Designing an antibody against an HNH domain protein

The surface covered by this antibody Fv was a patchwork of helix and loops on an HNH domain-containing protein from Actinomycetes. It offered tryptophan and methionine side chains to lean against, along with exposed backbone for hydrogen bonds.

Target sequence: MTAPSIWDEEFITNWDEPLTRVHVSGRSMGWCEWCGKEKASEKHHRINRSQGGKWHPANIIDLCSADHREVTVNPEWAQSVGLSIPGHPQISPSAVPVRNRPNRQPDLWLHDNYLPAGKNTR

Starting antibody: VH: QVQLVESGGGVVQPGRSLRLSCAASGFTSGSYQAHWVRQAPGKGLEWVAVINNLGNRKSYIESVKGRFTISRDNSKNTLYLQMNSLRVEDTAVYYCALLFFLTEEALWNWGQGTLVTVSS VL: DVVMTQSPLSLAVTLGQPASISCRSTQSLVGSDGEINLNWFQQRPGQSPRRLIYKVSNRDSGVPDRFSGSESGTDFTLKISRVEAEDVGLYYCMQFLHGQGTFGQGTKVEIK

The predicted pose of the binder on its target:
């Protein structure tokens, strides 16, 4: 009935662009989440907006200009590594890791950050 | 109400190790960066290290790289700082500070600090 | 590497009078969102720090309106329009771009 406190488990139930940008920047710390070495400059939708992709921390990844360009020019590769997700069939972005990242970086599983500590979904 | 309680400080000789802990309670969200900030006696604040919410991105000030490791255990809602090869200049009160990104205005919460003294 | 230089390092002020603290950054503090990510922190005697101002001029919740922040390029100013007894303490400018934090040296404000 009352609005939940920002400390309550279910506080964030309706993501929008401003809140998603804050989460993604807090997660990335301004660094490219593909290469890990260049400053981020583009917040990329893994499911494209035209295909129903939303502003949500699991769908948005921070990329440098070079890697954002590579996603654009090489869509089959981008899909193979989880930087692009097809809009059909509908698959939750939190179920699709970003994998085979350079420099032997571990797979990156993205999810919303309002879940209780230790309740990460894969 | 958010509460952060640091522990693990003490007096140690140079070259030894300590592990600091920051136990966090009063919230259920994991949407925060976790920071260590230190303050040497009579000196100003110095940022030391950060770990992101996922645990996959860490950064340190140059003077502690290779000696300090930040980590977090989300199942225990606890932040750690492993401090190896301690030096006299590492003597400080160590604060944990969580930067929550739950709203468009990111919110800081600070602990009360734990004292680390490195002396022979 | 960003260096933040505060001036003055110590400031004695009569109650009710204004105070002004300067901070200079060696580099631009503009983030990827186009905003200037400069913070001001207060540390009262015996207490943990708290943030007063974020993004140059925005007051945190509960911060009195006698605190204000401004900028000119990479020069930043914190002003207290009328100093009160509870304003005694240390004040820091701080930036945290790209996972690297830097505090200024701190400015001690005291009542004379």
């Amino acid at each position: 009935m009352t609005a939940p406190s920002i400390w309550d488990e279910e506080f964030i139930t309706n993501w929008d662009e401003p809140l998603t940008r804050v989460h993604v920047s807090g997660r990335s710390m301004g660094w490219c989440e593909w290469c890990g070495k260049e400053k981020a400059s583009e917040k990329h939708h893994r499911i494209n907006r035209s295909q129903g992709g939303k502003w949500h921390p699991a769908n948005i990844i921070d990329l440098c200009s070079a890697d954002h360009r590579e996603v654009t020019v090489n869509p089959e590769w981008a899909q193979s590594v989880g930087l692009s997700i097809p809009g059909h069939p509908q698959i939750s972005p939190s179920a699709v890791p970003v994998r085979n990242r350079p420099n032997r970086q571990p797979d990156l599983w993205l999810h919303d950050n309002y879940l209780p500590a230790g309740k990460n979904t894969r | 109400q958010v509460q952060l309680v640091e522990s693990g400080g003490g007096v140690v000789q140079p070259g030894r190790s300590l592990r600091l802990s920051c136990a966090a309670s009063g919230f259920t969200s994991g949407s925060y960066q976790a920071h260590w900030v230190r303050q040497a006696p009579g000196k100003g604040l110095e940022w030391v290290a950060v770990i992101n919410n996922l645990g996959n991105r860490k950064s340190y000030i140059e003077s502690v790289k290779g000696r300090f490791t930040i980590s977090r255990d989300n199942s225990k809602n606890t932040l750690y700082l492993q401090m190896n090869s301690l030096r006299v200049e590492d003597t400080a009160v160590y604060y944990c500070a969580l930067l929550f990104f739950l709203t468009e205005e990111a919110l800081w919460n600070w602990g009360q600090g734990t004292l680390v003294t490195v002396s022979s | 590497d960003v260096v933040m230089t505060q001036s003055p390092l110590s400031l004695a002020v009569t109650l009710g009078q204004p105070a002004s603290i300067s901070c200079r950054s060696t580099q631009s503090l503009v983030g990827s969102d186009g905003e200037i990510n400069l913070n001001w922190f207060q540390q009262r005697p015996g207490q943990s720090p708290r943030r007063l101002i974020y993004k140059v001029s925005n007051r945190d919740s509960g911060v009195p309106d006698r605190f204000s922040g401004s900028e000119s390029g990479t020069d930043f100013t914190l002003k207290i329009s009328r100093v009160e007894a509870e304003d005694v303490g240390l004040y820091y400018c701080m930036q945290f771009l790209h996972g690297q934090g830097t505090f200024g040296q701190g400015t001690k404000v005291e009542i004379k």

HC and LC mark the antibody's heavy and light chains, and residues without a prefix belong to the target. Numbering is sequential along each chain. All structures and binding effects here were computed, and none was measured at the bench.

In the starting model, HC V2, HC F27, HC F100 and HC L102 gathered around W7, while HC F101 lay against the helix. HC CDR2 met R27 and M29, and LC H98 rested on the loop around W31. Each mutant was built from the incumbent, the best design so far, and its substitutions were kept only if it came out ahead.

1. With HC F101G/LC H98Y, predicted affinity fell sharply. HC F101 had covered V22, H23 and G26, with a backbone hydrogen bond to H23, whereas glycine held no lasting contact. LC H98 had engaged G30, W31 and K39, but tyrosine only grazed I6 as the antibody shifted. Losing the phenyl ring may have unseated it, though either substitution could have contributed.

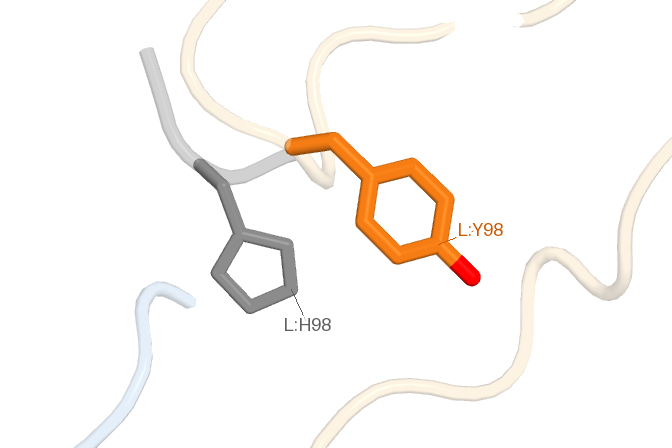
LC H98Y, with the old binder laid onto the new pose: old side chain gray, new one orange, and no target residue (blue in other close-ups) near enough to draw. Dashes in these pictures mark polar contacts in a single prediction; the text follows the consensus of the predictions, so the two can differ.

2. HC S31G/LC G99N was strongly disfavored by the calculation. HC S31 had brushed H23 and Y114, and glycine only brushed N113. The new LC asparagine hydrogen-bonded to the M29 backbone, but HC Q33 lost M29, and LC H98 lost its G30 contact and its bond to W31. The added side chain may have disturbed its neighbours.

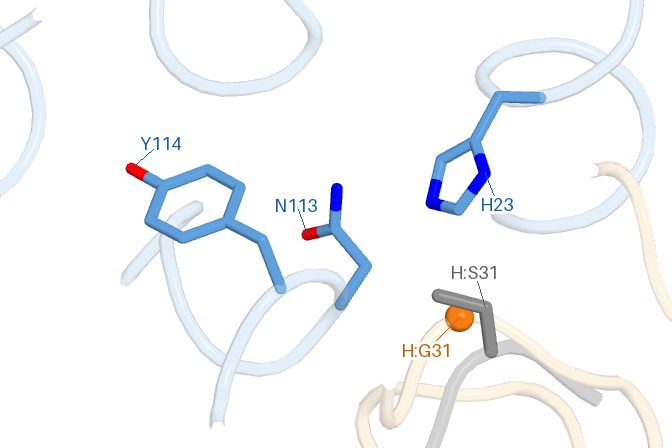
HC S31G beside target H23, N113 and Y114.

3. Predicted binding was much weaker for HC I51V/HC F101T. HC position 51 remained at the fringe of M29. Threonine only skimmed V22, H23 and G26, and a new bond from HC N53 to H23 did not compensate. Together with the first mutant, this suggested that the helix needs a broad side chain over its glycine, although neither isolated that change.

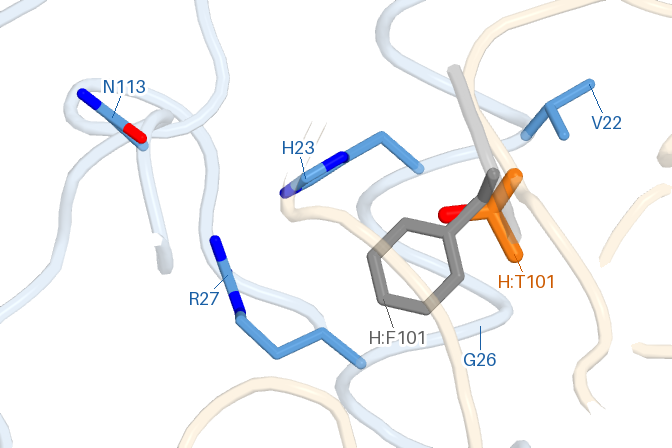
HC F101T with target V22, H23, G26 and R27.

4. HC L102W left predicted affinity about the same, and the incumbent stayed. Leucine had rested against W7, while tryptophan made only glancing contact with L19. That W7 contact seemed dispensable, perhaps because other HC residues also surrounded the ring.

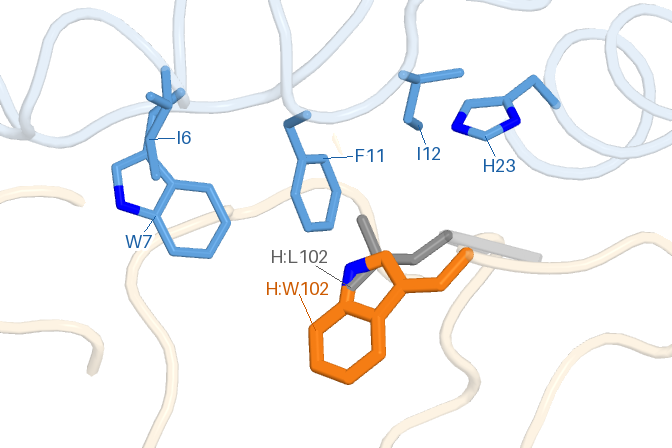
HC L102W among target I6, W7, F11 and H23.

5. The modelled interface deteriorated badly with HC N52Y/HC N56W. HC N52 had hydrogen-bonded to the R27 backbone, and HC N56 had sat loosely near R101 and L108. The mutant could not be placed reliably, so its contacts were unknown. Large rings may have been too bulky where a short polar group had fitted.

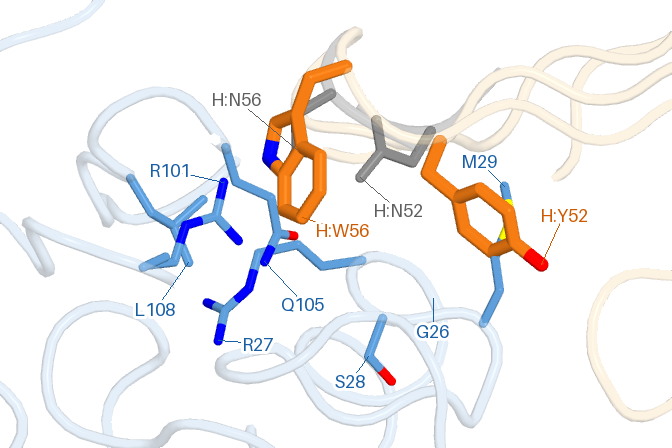
HC N52Y/HC N56W laid onto the earlier design's pose, near target R27, M29, R101 and L108.

6. For HC L102Y, predicted binding was essentially unchanged, so leucine stayed. Like tryptophan, tyrosine gave up W7 for a faint touch on L19. The position apparently tolerated aromatic rings without rewarding them.

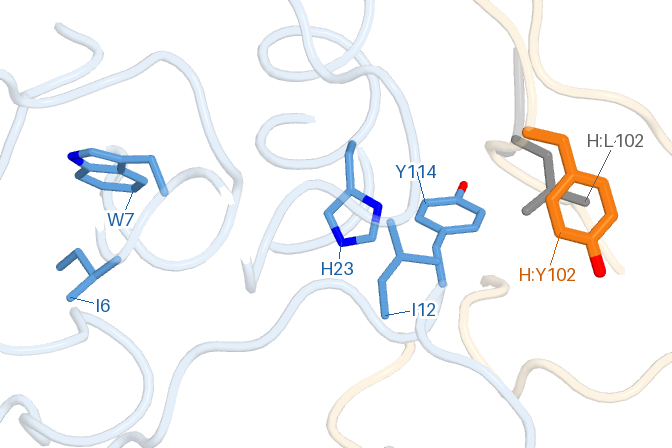
HC L102Y with target I6, W7, H23 and Y114.

7. HC S29M/HC T103F made predicted affinity fall steeply. The serine had lightly touched Y114 and L115, and the threonine had bordered I6, F11, L19 and V22. No trustworthy arrangement of the complex emerged. These largely hydrophobic surroundings may have had less room than the light contacts implied.

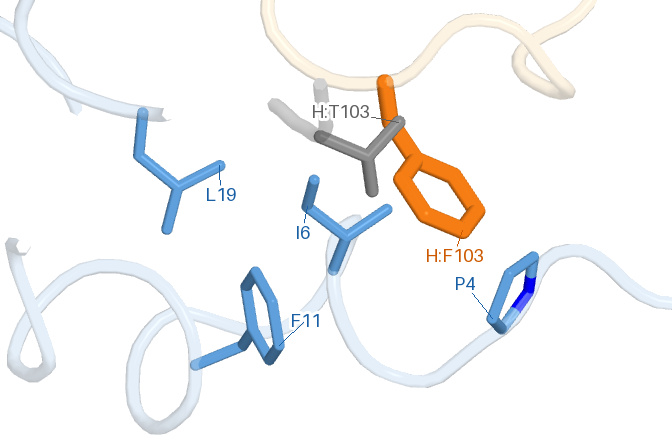
HC T103F near target P4, I6, F11 and L19.

8. HC R57Y/LC H98S was heavily disfavored by the calculation. HC R57 had lain against W31 and bonded to the G36 backbone, while LC H98 had also held W31. The mutant's position on the target was uncertain. Plausibly, tyrosine could not reproduce arginine's flexible reach, or serine was too small to cover the loop.

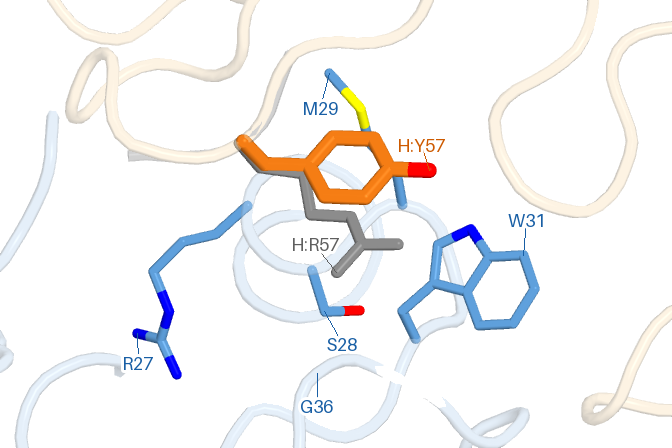
HC R57Y laid onto the earlier design's pose, beside target M29, W31 and G36.

9. With HC S31T, predicted affinity held roughly level, and serine was retained. Threonine replaced serine's slight contacts with a hydrogen bond to H23 and closer packing against H23 and N113. The contacts did not explain why this brought no gain.

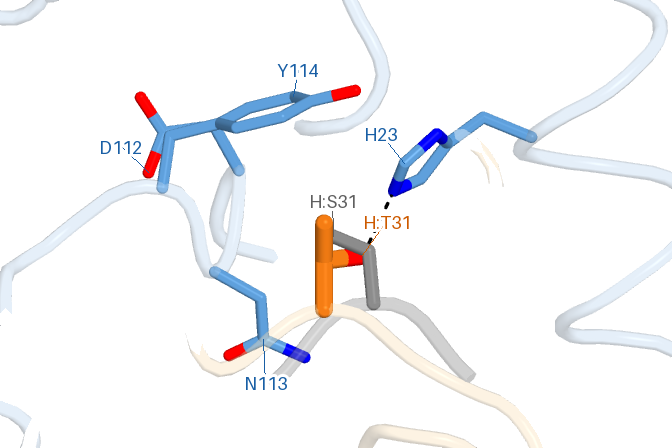
HC S31T with target H23, D112, N113 and Y114.

10. HC V50P gave far weaker predicted binding. Both valine and proline sat against M29, so the contacts offered no explanation. Proline lacks a backbone NH and may have strained the strand leading into HC CDR2.

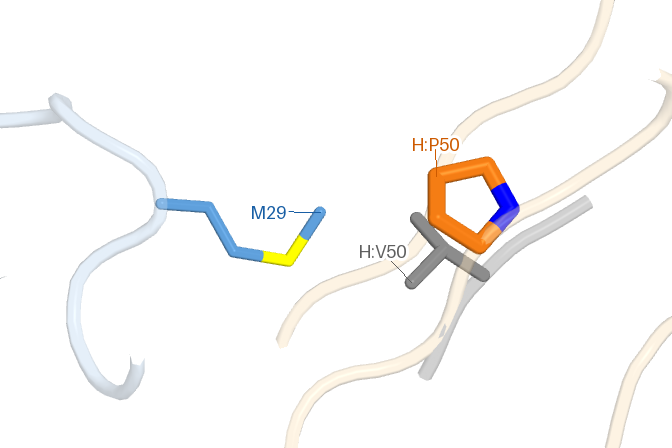
HC V50P next to target M29.

11. With HC N53P/LC H98F, predicted affinity rose, and this mutant became the incumbent. Proline kept asparagine's contact with R27 and added Y114, perhaps also steadying its loop. Phenylalanine preserved histidine's contacts with G30, W31 and K39, including the backbone bond to W31, while offering a more hydrophobic ring. Neither substitution could be credited alone.

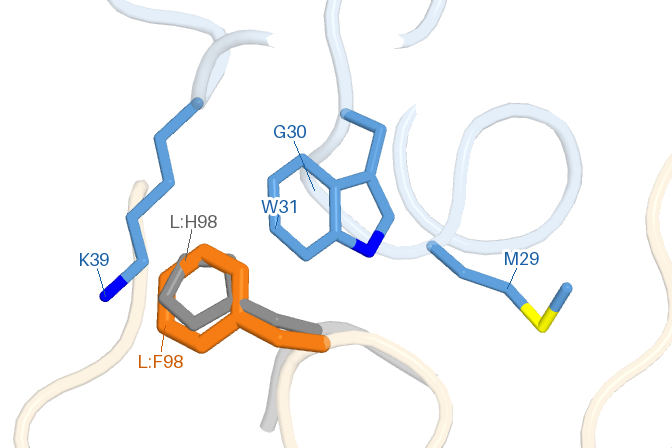
LC H98F with target M29, G30, W31 and K39.

12. HC E104P improved the modelled interface and was carried into the incumbent. Glutamate had touched P18 while holding its negative charge close to D16. Proline settled against L19 instead. Relief of charge repulsion and the new hydrophobic contact probably outweighed the loss of a hydrogen bond between HC S31 and H23.

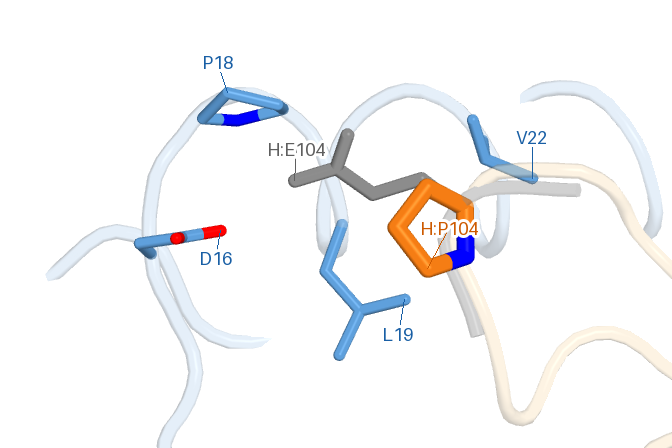
HC E104P near target D16, P18, L19 and V22.

13. For HC G30N/HC L107P, predicted binding was much weaker. HC G30 had made a backbone-to-backbone bond with N113, whereas asparagine only grazed N113 and L115. Proline lost leucine's hold on W7, the antibody shifted, and HC V2, HC F27 and HC F100 also parted from W7. Either substitution might have distorted a loop supporting that cluster.

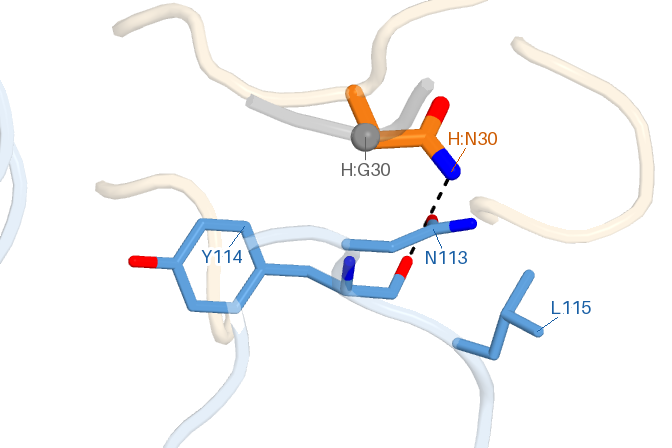
HC G30N beside target N113, Y114 and L115.

14. HC V50L/HC R57Q caused a large fall in predicted affinity. Both positions still touched M29, but glutamine lacked arginine's contact with W31 and its bond to G36. HC Q33 and LC F96 lost M29, although HC S31 regained its bond to H23. Arginine's missing reach or crowding by leucine could have been responsible.

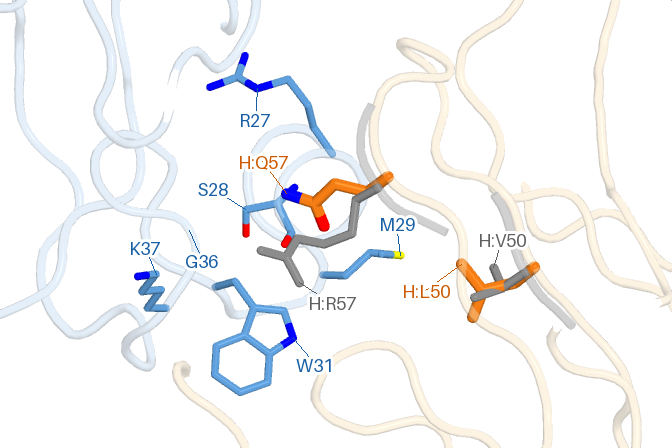
HC V50L/HC R57Q with target R27, M29, W31 and G36.

The best design overall carried HC N53P/HC E104P/LC H98F. Its predicted binding was far stronger than the starting antibody's, and its interface was modelled with confidence.

Final antibody: VH: QVQLVESGGGVVQPGRSLRLSCAASGFTSGSYQAHWVRQAPGKGLEWVAVINPLGNRKSYIESVKGRFTISRDNSKNTLYLQMNSLRVEDTAVYYCALLFFLTPEALWNWGQGTLVTVSS VL: DVVMTQSPLSLAVTLGQPASISCRSTQSLVGSDGEINLNWFQQRPGQSPRRLIYKVSNRDSGVPDRFSGSESGTDFTLKISRVEAEDVGLYYCMQFLFGQGTFGQGTKVEIK

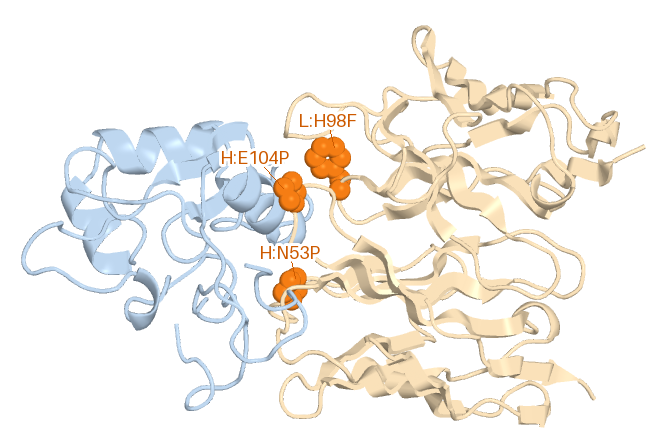
The whole final complex, with the target pale blue, the binder pale orange and side chains that differ from the start as orange spheres.

The predictions favored a binder that enclosed W7 with hydrophobic side chains (HC V2, HC F27, HC F100 and HC L107) and laid a ring, HC F101, over H23 and G26. HC V50 and LC F96 covered M29, and LC F98 covered W31. Polar side chains addressed exposed backbone: HC Q33 at G26, HC N52 at R27 and the long HC R57 at G36. Beside D16 and L19, uncharged proline was preferred to glutamate at HC 104. Proline also fitted at HC 53, against R27 and Y114, but was strongly disfavored at HC 50.

The calculations also argued against shrinking HC F101, replacing HC R57, disturbing HC G30 or HC L107, and adding bulk at HC 29, 52, 56 and 103 or LC 99. Those warnings came from paired substitutions, so each remained tentative for any one position.